The target is a bacterial protein containing a DUF309 domain. Its site is largely helical, with hydrophobic side chains set among charged and polar ones. The binder is a 72-residue minibinder. All structures and binding outcomes here are computational predictions, not experimental measurements.

Target sequence: MLNLAVPPWNALARGADLFNRGLHFDAHEVWEELWLELEDEPRLFVQGLIQLAAAGHKAFVQHQPRGCVKLLRSALEKLEAAPRDFLGIETRSFLRAVRRMLAEAERWNDGEIAGLHRTLMPRVVLIGPPAVGEE

Starting binder: MKRVKLTPEQMAELKRLVKDPRNADELRRLLAEYAEANGYPPLEVEEVFPDDSPDTLSVWGNQGMYQFEVEQ

Predicted structure:
């Protein structure tokens, strides 16, 4: 059973807090340390979270639409592969938010809009112990 | 994030290689060579992300995200 209060899973919660505060680079760094210790489906999903945070950095700090789109597409592929309600995240609403951000990022990259609103960043809400497939 | 500093010539070679999937093995080998020259452990490349800038290339590898960039 995954306990978000103890290592290594407390890093998931710390990264989520940083991510939701708009500190996408810091969330990226915290989640990379977690990712190094993970295997299988949890590792792939956390990679998706890291790439989503990197996309936010591309969008709001570097203002690079092509890099943002490429990272969002890659992140979404990994996040969509996860079981439902994985790692304490309600995946249906989370994935809807990621898809919405990607759609707007594609418009940005195509020159249809000048940039992204920060409100398009999904929030990572942890709502309970996720299922762990390693046992 | 791991930063890997390159010359303009090294970056131009990477950008040329990334355009053709047939270069995948050589691209991975060269990325690993440049990472090692910058003091990192052996790099095992998983994904390559072309960037907006001609001076950067983003790579996902065995230690996470790497940014290859032209030394200023």
């Amino acid at each position: 059973m995954l306990n978000l209060a103890v290592p290594p899973w407390n890093a998931l919660a710390r990264g989520a807090d940083l991510f939701n505060r708009g500190l996408h680079f810091d969330a990226h760094e915290v989640w990379e340390e977690l990712w190094l210790e993970l295997e299988d489906e949890p590792r792939l999903f956390v990679q998706g979270l890291i790439q989503l945070a990197a996309a936010g950095h591309k969008a709001f700090v570097q203002h690079q639409p092509r890099g943002c789109v490429k990272l969002l597409r890659s992140a979404l592929e990994k996040l969509e592969a996860a079981p439902r309600d994985f790692l304490g995240i309600e995946t249906r609403s989370f994935l809807r938010a990621v898809r919405r951000m990607l759609a707007e990022a594609e418009r940005w990259n195509d020159g249809e809009i000048a940039g992204l609103h920060r409100t398009l960043m999904p929030r990572v809400v942890l709502i309970g112990p996720p299922a762990v497939g390693e046992e | 994030m791991k930063r890997v500093k390159l010359t303009p010539e090294q970056m131009a070679e990477l950008k040329r290689l990334v355009k053709d999937p047939r270069n995948a093995d050589e691209l991975r080998r060269l990325l690993a060579e440049y990472a090692e020259a910058n003091g990192y452990p052996p790099l095992e490349v998983e994904e390559v992300f072309p960037d907006d800038s001609p001076d950067t290339l983003s790579v996902w590898g065995n230690q996470g995200m790497y940014q290859f960039e032209v030394e200023q």

## Step 1

Problem: What happens with methionine in place of binder Pro50 and arginine in place of Ser58? The loop proline grazes target Arg66 and Lys70, and the strand serine grazes target Lys58.

Solution: The pair is far inferior to the starting design by the score and yields no reliable pose. Arginine may repel the lysine, or the loop may need proline's rigidity; the effects cannot be separated.

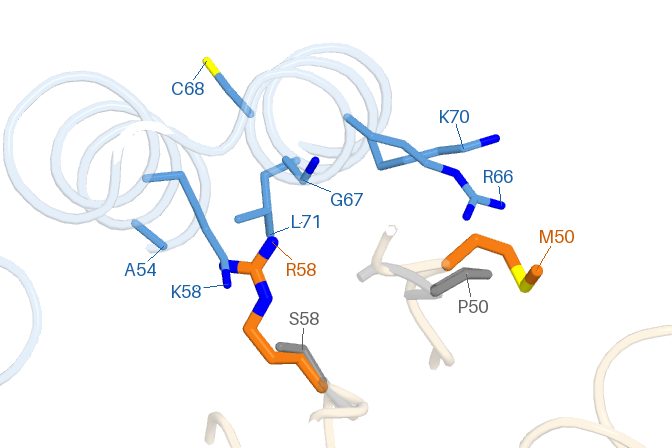
Methionine 50 and arginine 58 (orange) are laid onto the earlier pose, with the old side chains in gray and target residues, including Lys58, Arg66 and Lys70, in blue. These views use one predicted model apiece and draw its polar contacts as dashes; the discussion ignores those that don't recur across predictions.

## Step 2

Problem: Can the binder take glutamine in place of Met1 and histidine in place of Asp52? Met1 rests against target Phe25 and His28, its backbone hydrogen-bonding to Glu29. Asp52 contacts target Gln64 and Arg66 and hydrogen-bonds to the backbone of Arg66 and Gly67.

Solution: The calculation strongly disfavors this variant and cannot place it reliably. Losing either the hydrophobic contact or the loop's carboxylate could be responsible.

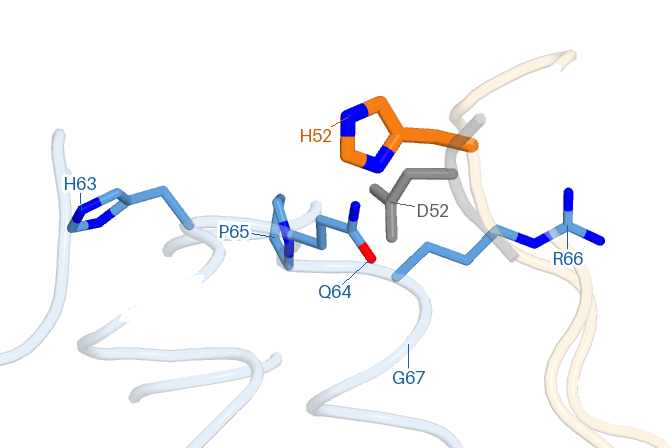
Histidine in place of Asp52 is shown with target Gln64, Arg66 and Gly67.

## Step 3

Problem: Binder Glu47, on the second strand, hydrogen-bonds to target Gln51 and Ser74 and forms a salt bridge with Lys78. How does valine fare in its place?

Solution: Valine is predicted to destabilize the complex greatly, leaving the pose uncertain. Its short, nonpolar side chain presumably leaves these polar partners unsatisfied.

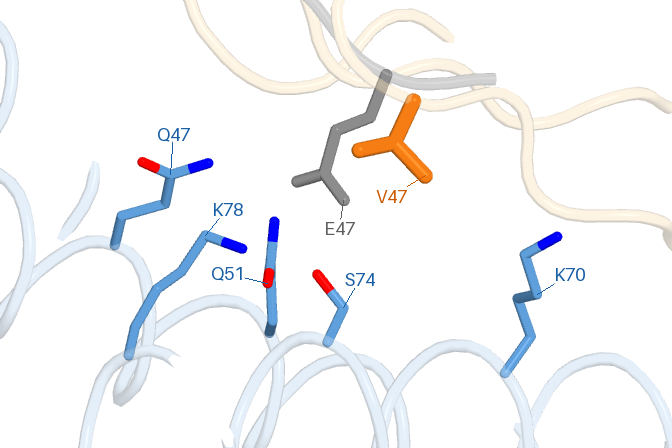
Valine in place of Glu47 appears with target Gln51, Ser74 and Lys78.

## Step 4

Problem: Binder Arg3, on the first strand, has no consistent target contact. What does tyrosine do in its place?

Solution: It is superior by the score and is carried into the running best. Tyr3 brushes target Phe25, and binder Lys2 gains a salt bridge with target Glu32. The benefit may come partly from repositioning this end of the chain.

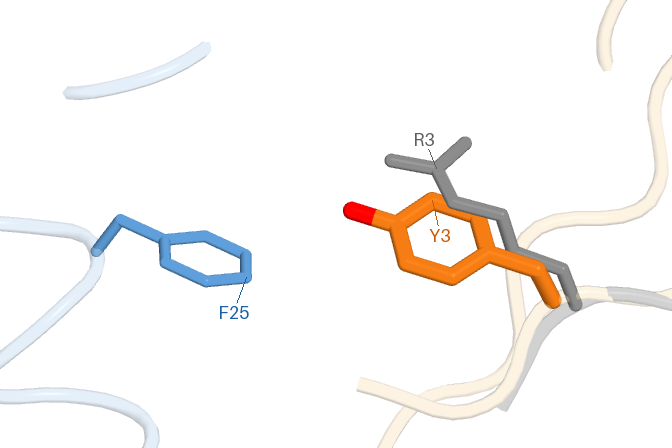
Tyrosine in place of Arg3 is drawn beside target Phe25.

## Step 5

Problem: What follows from leucine in place of binder Trp60, a third-strand residue nestled against target Trp35, Gln47, Ile50 and Gln51?

Solution: Leucine is heavily disfavored by the calculation, and no dependable pose emerges. Though hydrophobic, it probably cannot cover the surface that the broad indole ring does.

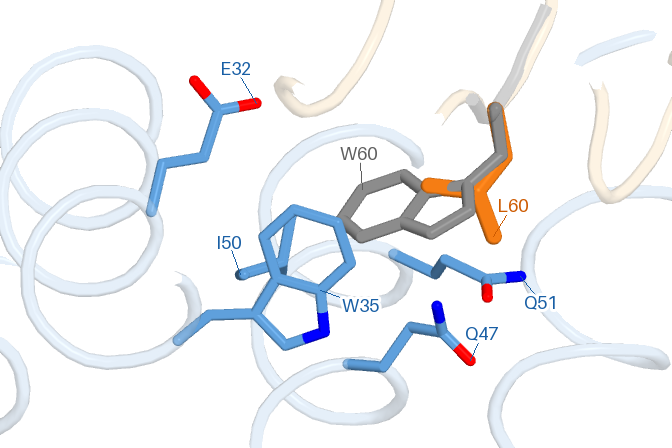
Leucine in place of Trp60 is shown with target Trp35, Gln47, Ile50 and Gln51.

## Step 6

Problem: Binder Gly64 lies in a loop, in light contact with target Glu32 and Trp35. What is the effect of tyrosine in its place?

Solution: The variant is far inferior by the score, with no trustworthy placement. The loop may need glycine's small size or its unusual backbone freedom.

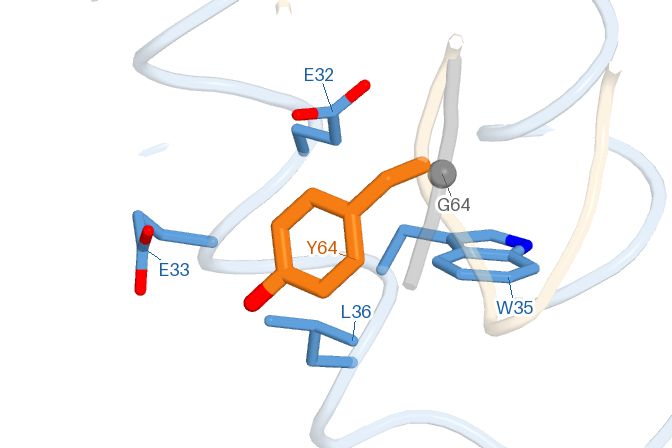
Tyrosine in place of Gly64 is laid onto the earlier pose near target Glu32, Trp35 and Leu36.

## Step 7

Problem: Binder Phe49 lies against target Lys70, Leu71 and Ser74, while binder Asp51 forms a salt bridge with target Lys58. What about tryptophan in place of Phe49 with arginine in place of Asp51?

Solution: Together they are predicted to destabilize the complex severely, and the pose becomes unreliable. An oversized ring and a reversed charge are both plausible causes.

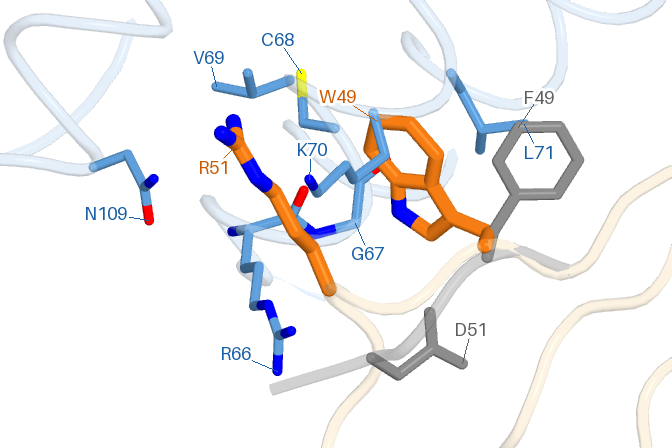
Tryptophan 49 and arginine 51 are laid onto the earlier pose near target Arg66, Lys70 and Leu71.

## Step 8

Problem: How does glutamate fare in place of binder Gln67, which skims target Lys58 and Gln62 from the fourth strand?

Solution: The calculation favors it, and it joins Tyr3 in the running best. Its contacts stay light, but negative charge probably suits the nearby lysine. Binder Ser53 gains a backbone hydrogen bond to target Gln64, while Asp52 loses its packing there and its bonds to the target backbone.

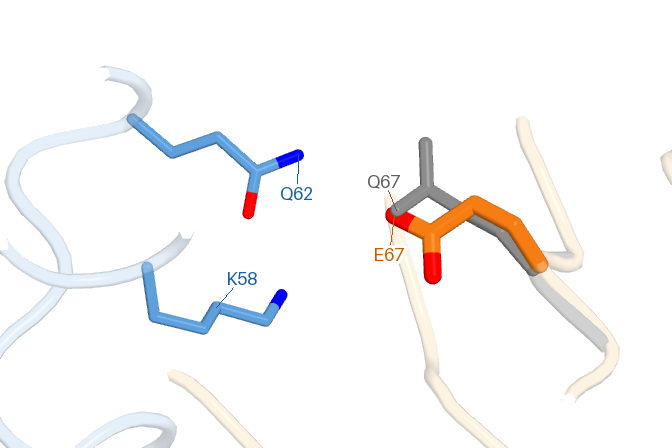
Glutamate in place of Gln67 appears with target Lys58 and Gln62.

## Step 9

Problem: What happens with tyrosine in place of binder Phe49, whose ring meets target Lys70, Leu71 and Ser74?

Solution: Tyrosine is inferior to the running best by the score. It hydrogen-bonds to target Gln51 but no longer sits against Ser74. Binder Glu47 and Ser53 lose hydrogen bonds to target Gln47 and Gln64, respectively, so accommodating the hydroxyl may cost more than it returns.

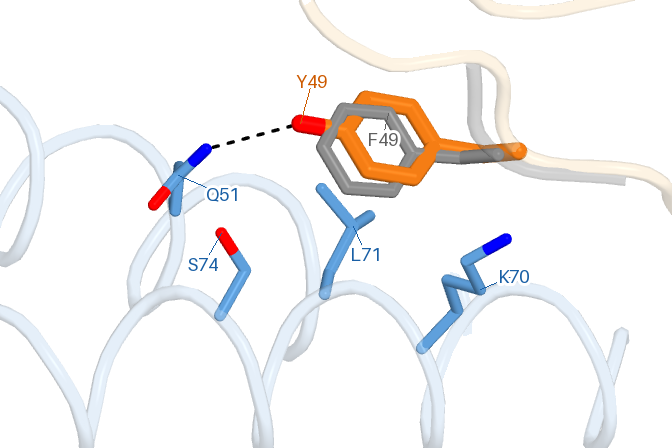
Tyrosine in place of Phe49 is shown with target Gln51, Lys70, Leu71 and Ser74.

## Step 10

Problem: What does phenylalanine do in place of binder Gly64, at the edge of target Glu32 and Trp35?

Solution: The calculation strongly disfavors it. The ring reaches target Leu36 and packing appears elsewhere, but binder Lys2 loses its salt bridge, Glu47 its bond to target Gln47, and Trp60 its contact with target Gln51. As with tyrosine, bulk here may distort the fit.

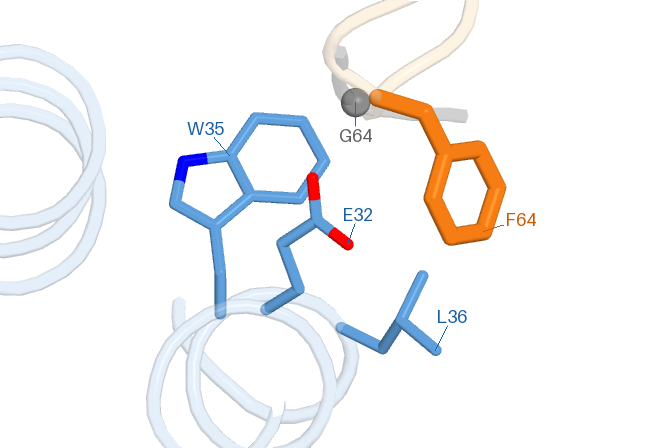
Phenylalanine in place of Gly64 is drawn with target Glu32, Trp35 and Leu36.

## Step 11

Problem: Binder Glu67 makes only glancing contact with target Lys58 and Gln62. How does valine compare in its place?

Solution: A large destabilization of the complex is predicted. Valine has no lasting target contact, and the loop around binder Asp52 and Ser53 reverts to its earlier contacts. With glutamate ahead of both glutamine and valine, charge seems to matter even without close contact.

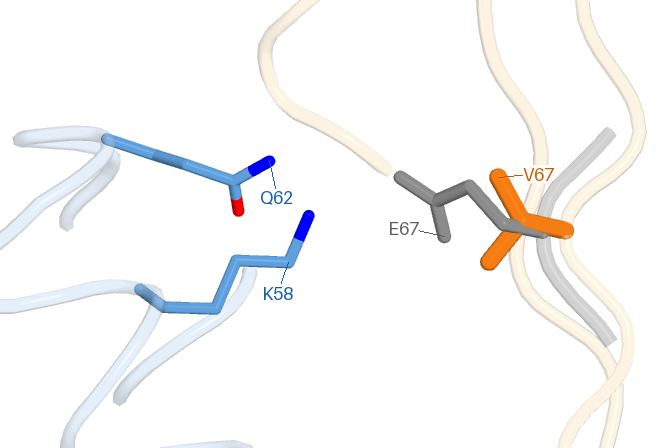
Valine in place of Glu67 appears with target Lys58 and Gln62.

## Step 12

Problem: In the running best, binder Glu47 hydrogen-bonds to target Gln47, Gln51 and Ser74 and pairs with Lys78. What results from asparagine in its place?

Solution: Asparagine is disfavored by the calculation. It merely brushes target Gln47, although binder Tyr3 settles against target Phe25 and Asp52 gains a salt bridge with target Arg66. Polarity alone appears insufficient without glutamate's reach and charge.

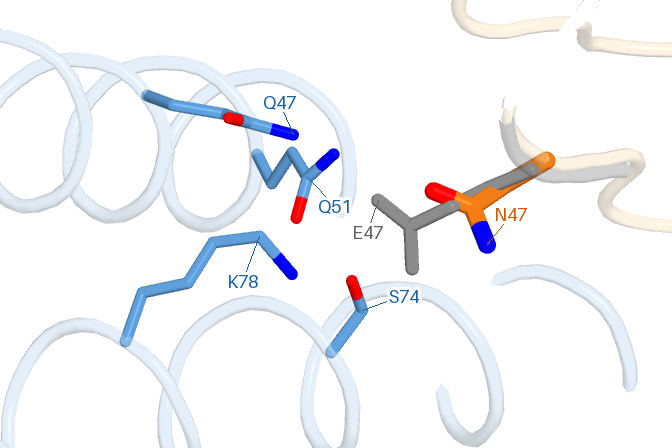
Asparagine in place of Glu47 is shown with target Gln47, Gln51, Ser74 and Lys78.

## Step 13

Problem: The backbone of binder Ser53, in a loop, hydrogen-bonds to target Gln64. How does tyrosine fare in its place?

Solution: By the score, it is far inferior. The ring lies against Gln64, but the hydrogen bond disappears, as does packing between binder Pro50 and target Arg66. Although binder Asp52 pairs with Arg66, the bulky ring probably unsettles the loop.

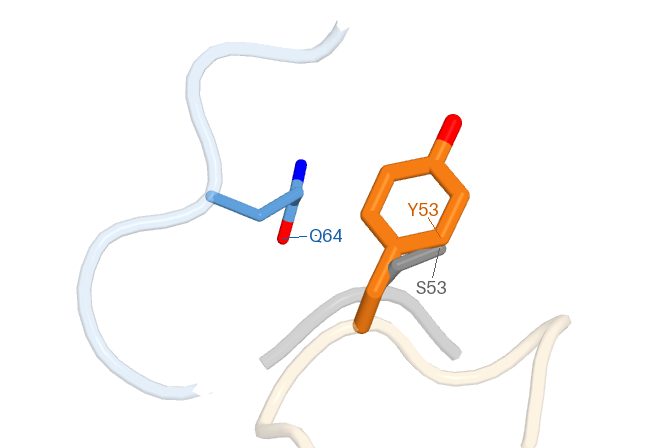
Tyrosine in place of Ser53 is drawn beside target Gln64.

## Step 14

Problem: What happens with glycine in place of binder Gln63, a loop residue grazing target Glu32, Trp35 and Leu36?

Solution: The score is essentially unchanged, and the running best stands. Glycine still skims Glu32 and Trp35; the salt bridge from binder Lys2 goes, while Asp52 gains one with target Arg66. The glutamine side chain seems to contribute little.

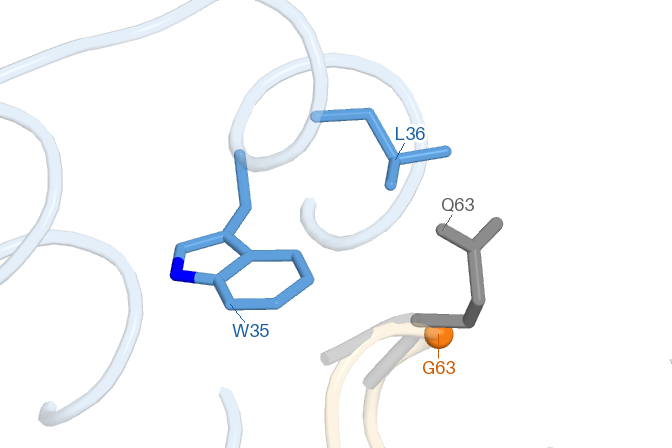
Glycine in place of Gln63 appears with target Trp35 and Leu36.

## Step 15

Problem: What is the effect of tryptophan in place of binder Glu47, the partner of target Gln47, Gln51, Ser74 and Lys78?

Solution: Tryptophan is predicted to destabilize the complex greatly, and no credible pose is found. Like valine and asparagine, it lacks the carboxylate this polar patch appears to need.

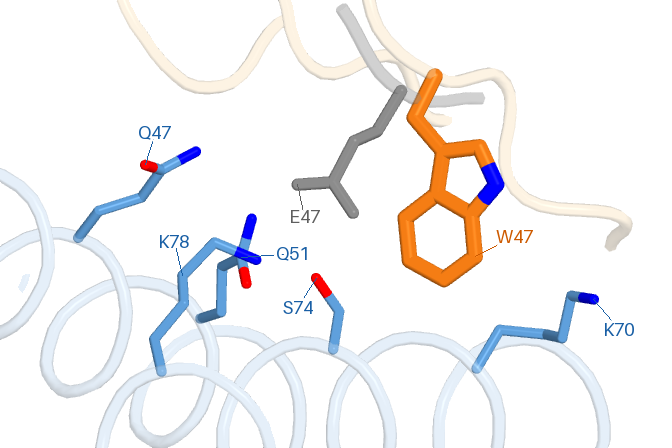
Tryptophan in place of Glu47 is shown with target Gln47, Gln51, Ser74 and Lys78.

## Step 16

Problem: How does aspartate fare in place of binder Gln63, with its light contacts to target Glu32, Trp35 and Leu36?

Solution: The calculation is about neutral, so Gln63 stays. Aspartate brushes Trp35 and Leu36, and the same exchange of salt bridges occurs as with glycine. This peripheral position appears tolerant.

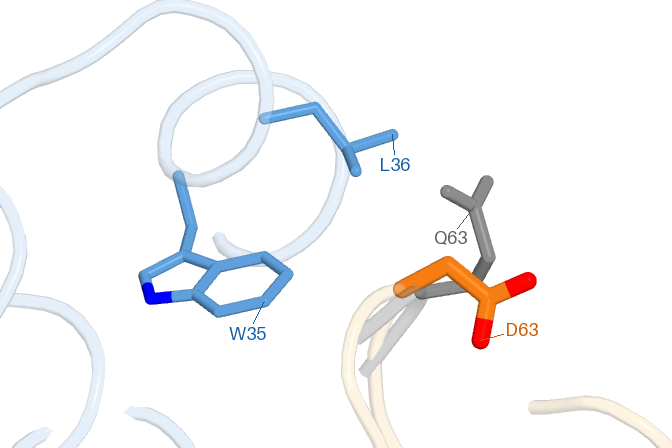
Aspartate in place of Gln63 is drawn with target Trp35 and Leu36.

## Step 17

Problem: Binder Ser58 now hydrogen-bonds to target Lys58, and the backbone of Met65, on the fourth strand, bonds to target Glu32. What follows from aspartate in place of Ser58 and leucine in place of Met65?

Solution: The pair is superior by the score and is carried forward. Asp58 forms a salt bridge with target Lys58, Leu65 keeps the backbone bond, and Asp52 pairs with target Arg66. Binder Met1 and Glu47 lose hydrogen bonds to target Glu32 and Gln47, respectively. Charge complementarity is a plausible explanation, but neither replacement is tested alone.

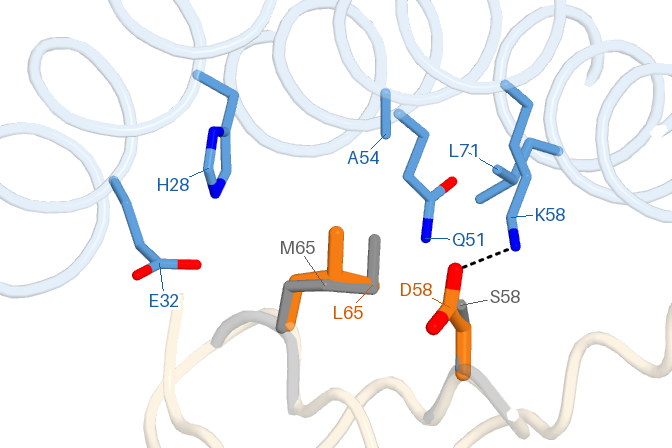
Aspartate 58 and leucine 65 appear with target residues including Glu32, Lys58 and Leu71.

## What the target asks of a binder

The overall best design carries Tyr3, Asp58, Leu65 and Glu67. It is far superior to the start by the score, and its interface is predicted with confidence.

Final binder: MKYVKLTPEQMAELKRLVKDPRNADELRRLLAEYAEANGYPPLEVEEVFPDDSPDTLDVWGNQGLYEFEVEQ

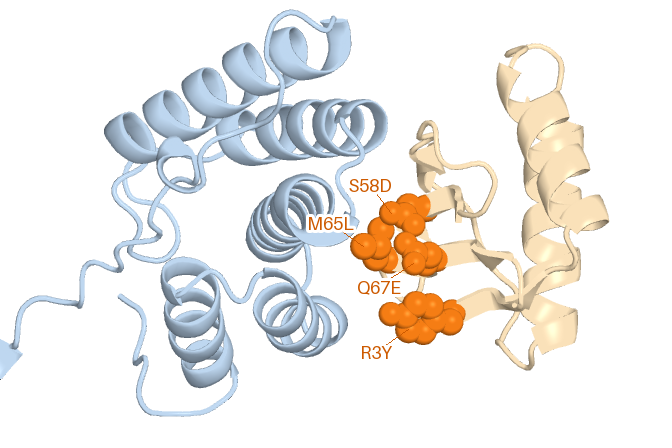
The whole final complex shows the target in pale blue, the binder in pale orange and the changed side chains as orange spheres.

The predictions favor a binder with Trp60 covering target Trp35 and Ile50, Phe49 against target Leu71, and Glu47 reaching target Gln51, Ser74 and Lys78. They also favor acidic side chains facing the basic patch: binder Asp51, Asp58 and Glu67 near target Lys58, and Asp52 near target Arg66. Of these four, only position 67 is tested alone.

At the binder's N-terminus, Met1 rests on target Phe25 and His28, Lys2 pairs with target Glu32, and tyrosine is favored over arginine at position 3. Position 63 tolerates both glycine and aspartate.

The calculations argue against aromatic bulk at binder Gly64 or Ser53, leucine at Trp60, a hydroxyl on Phe49, and removing the charge of Glu47 or Glu67.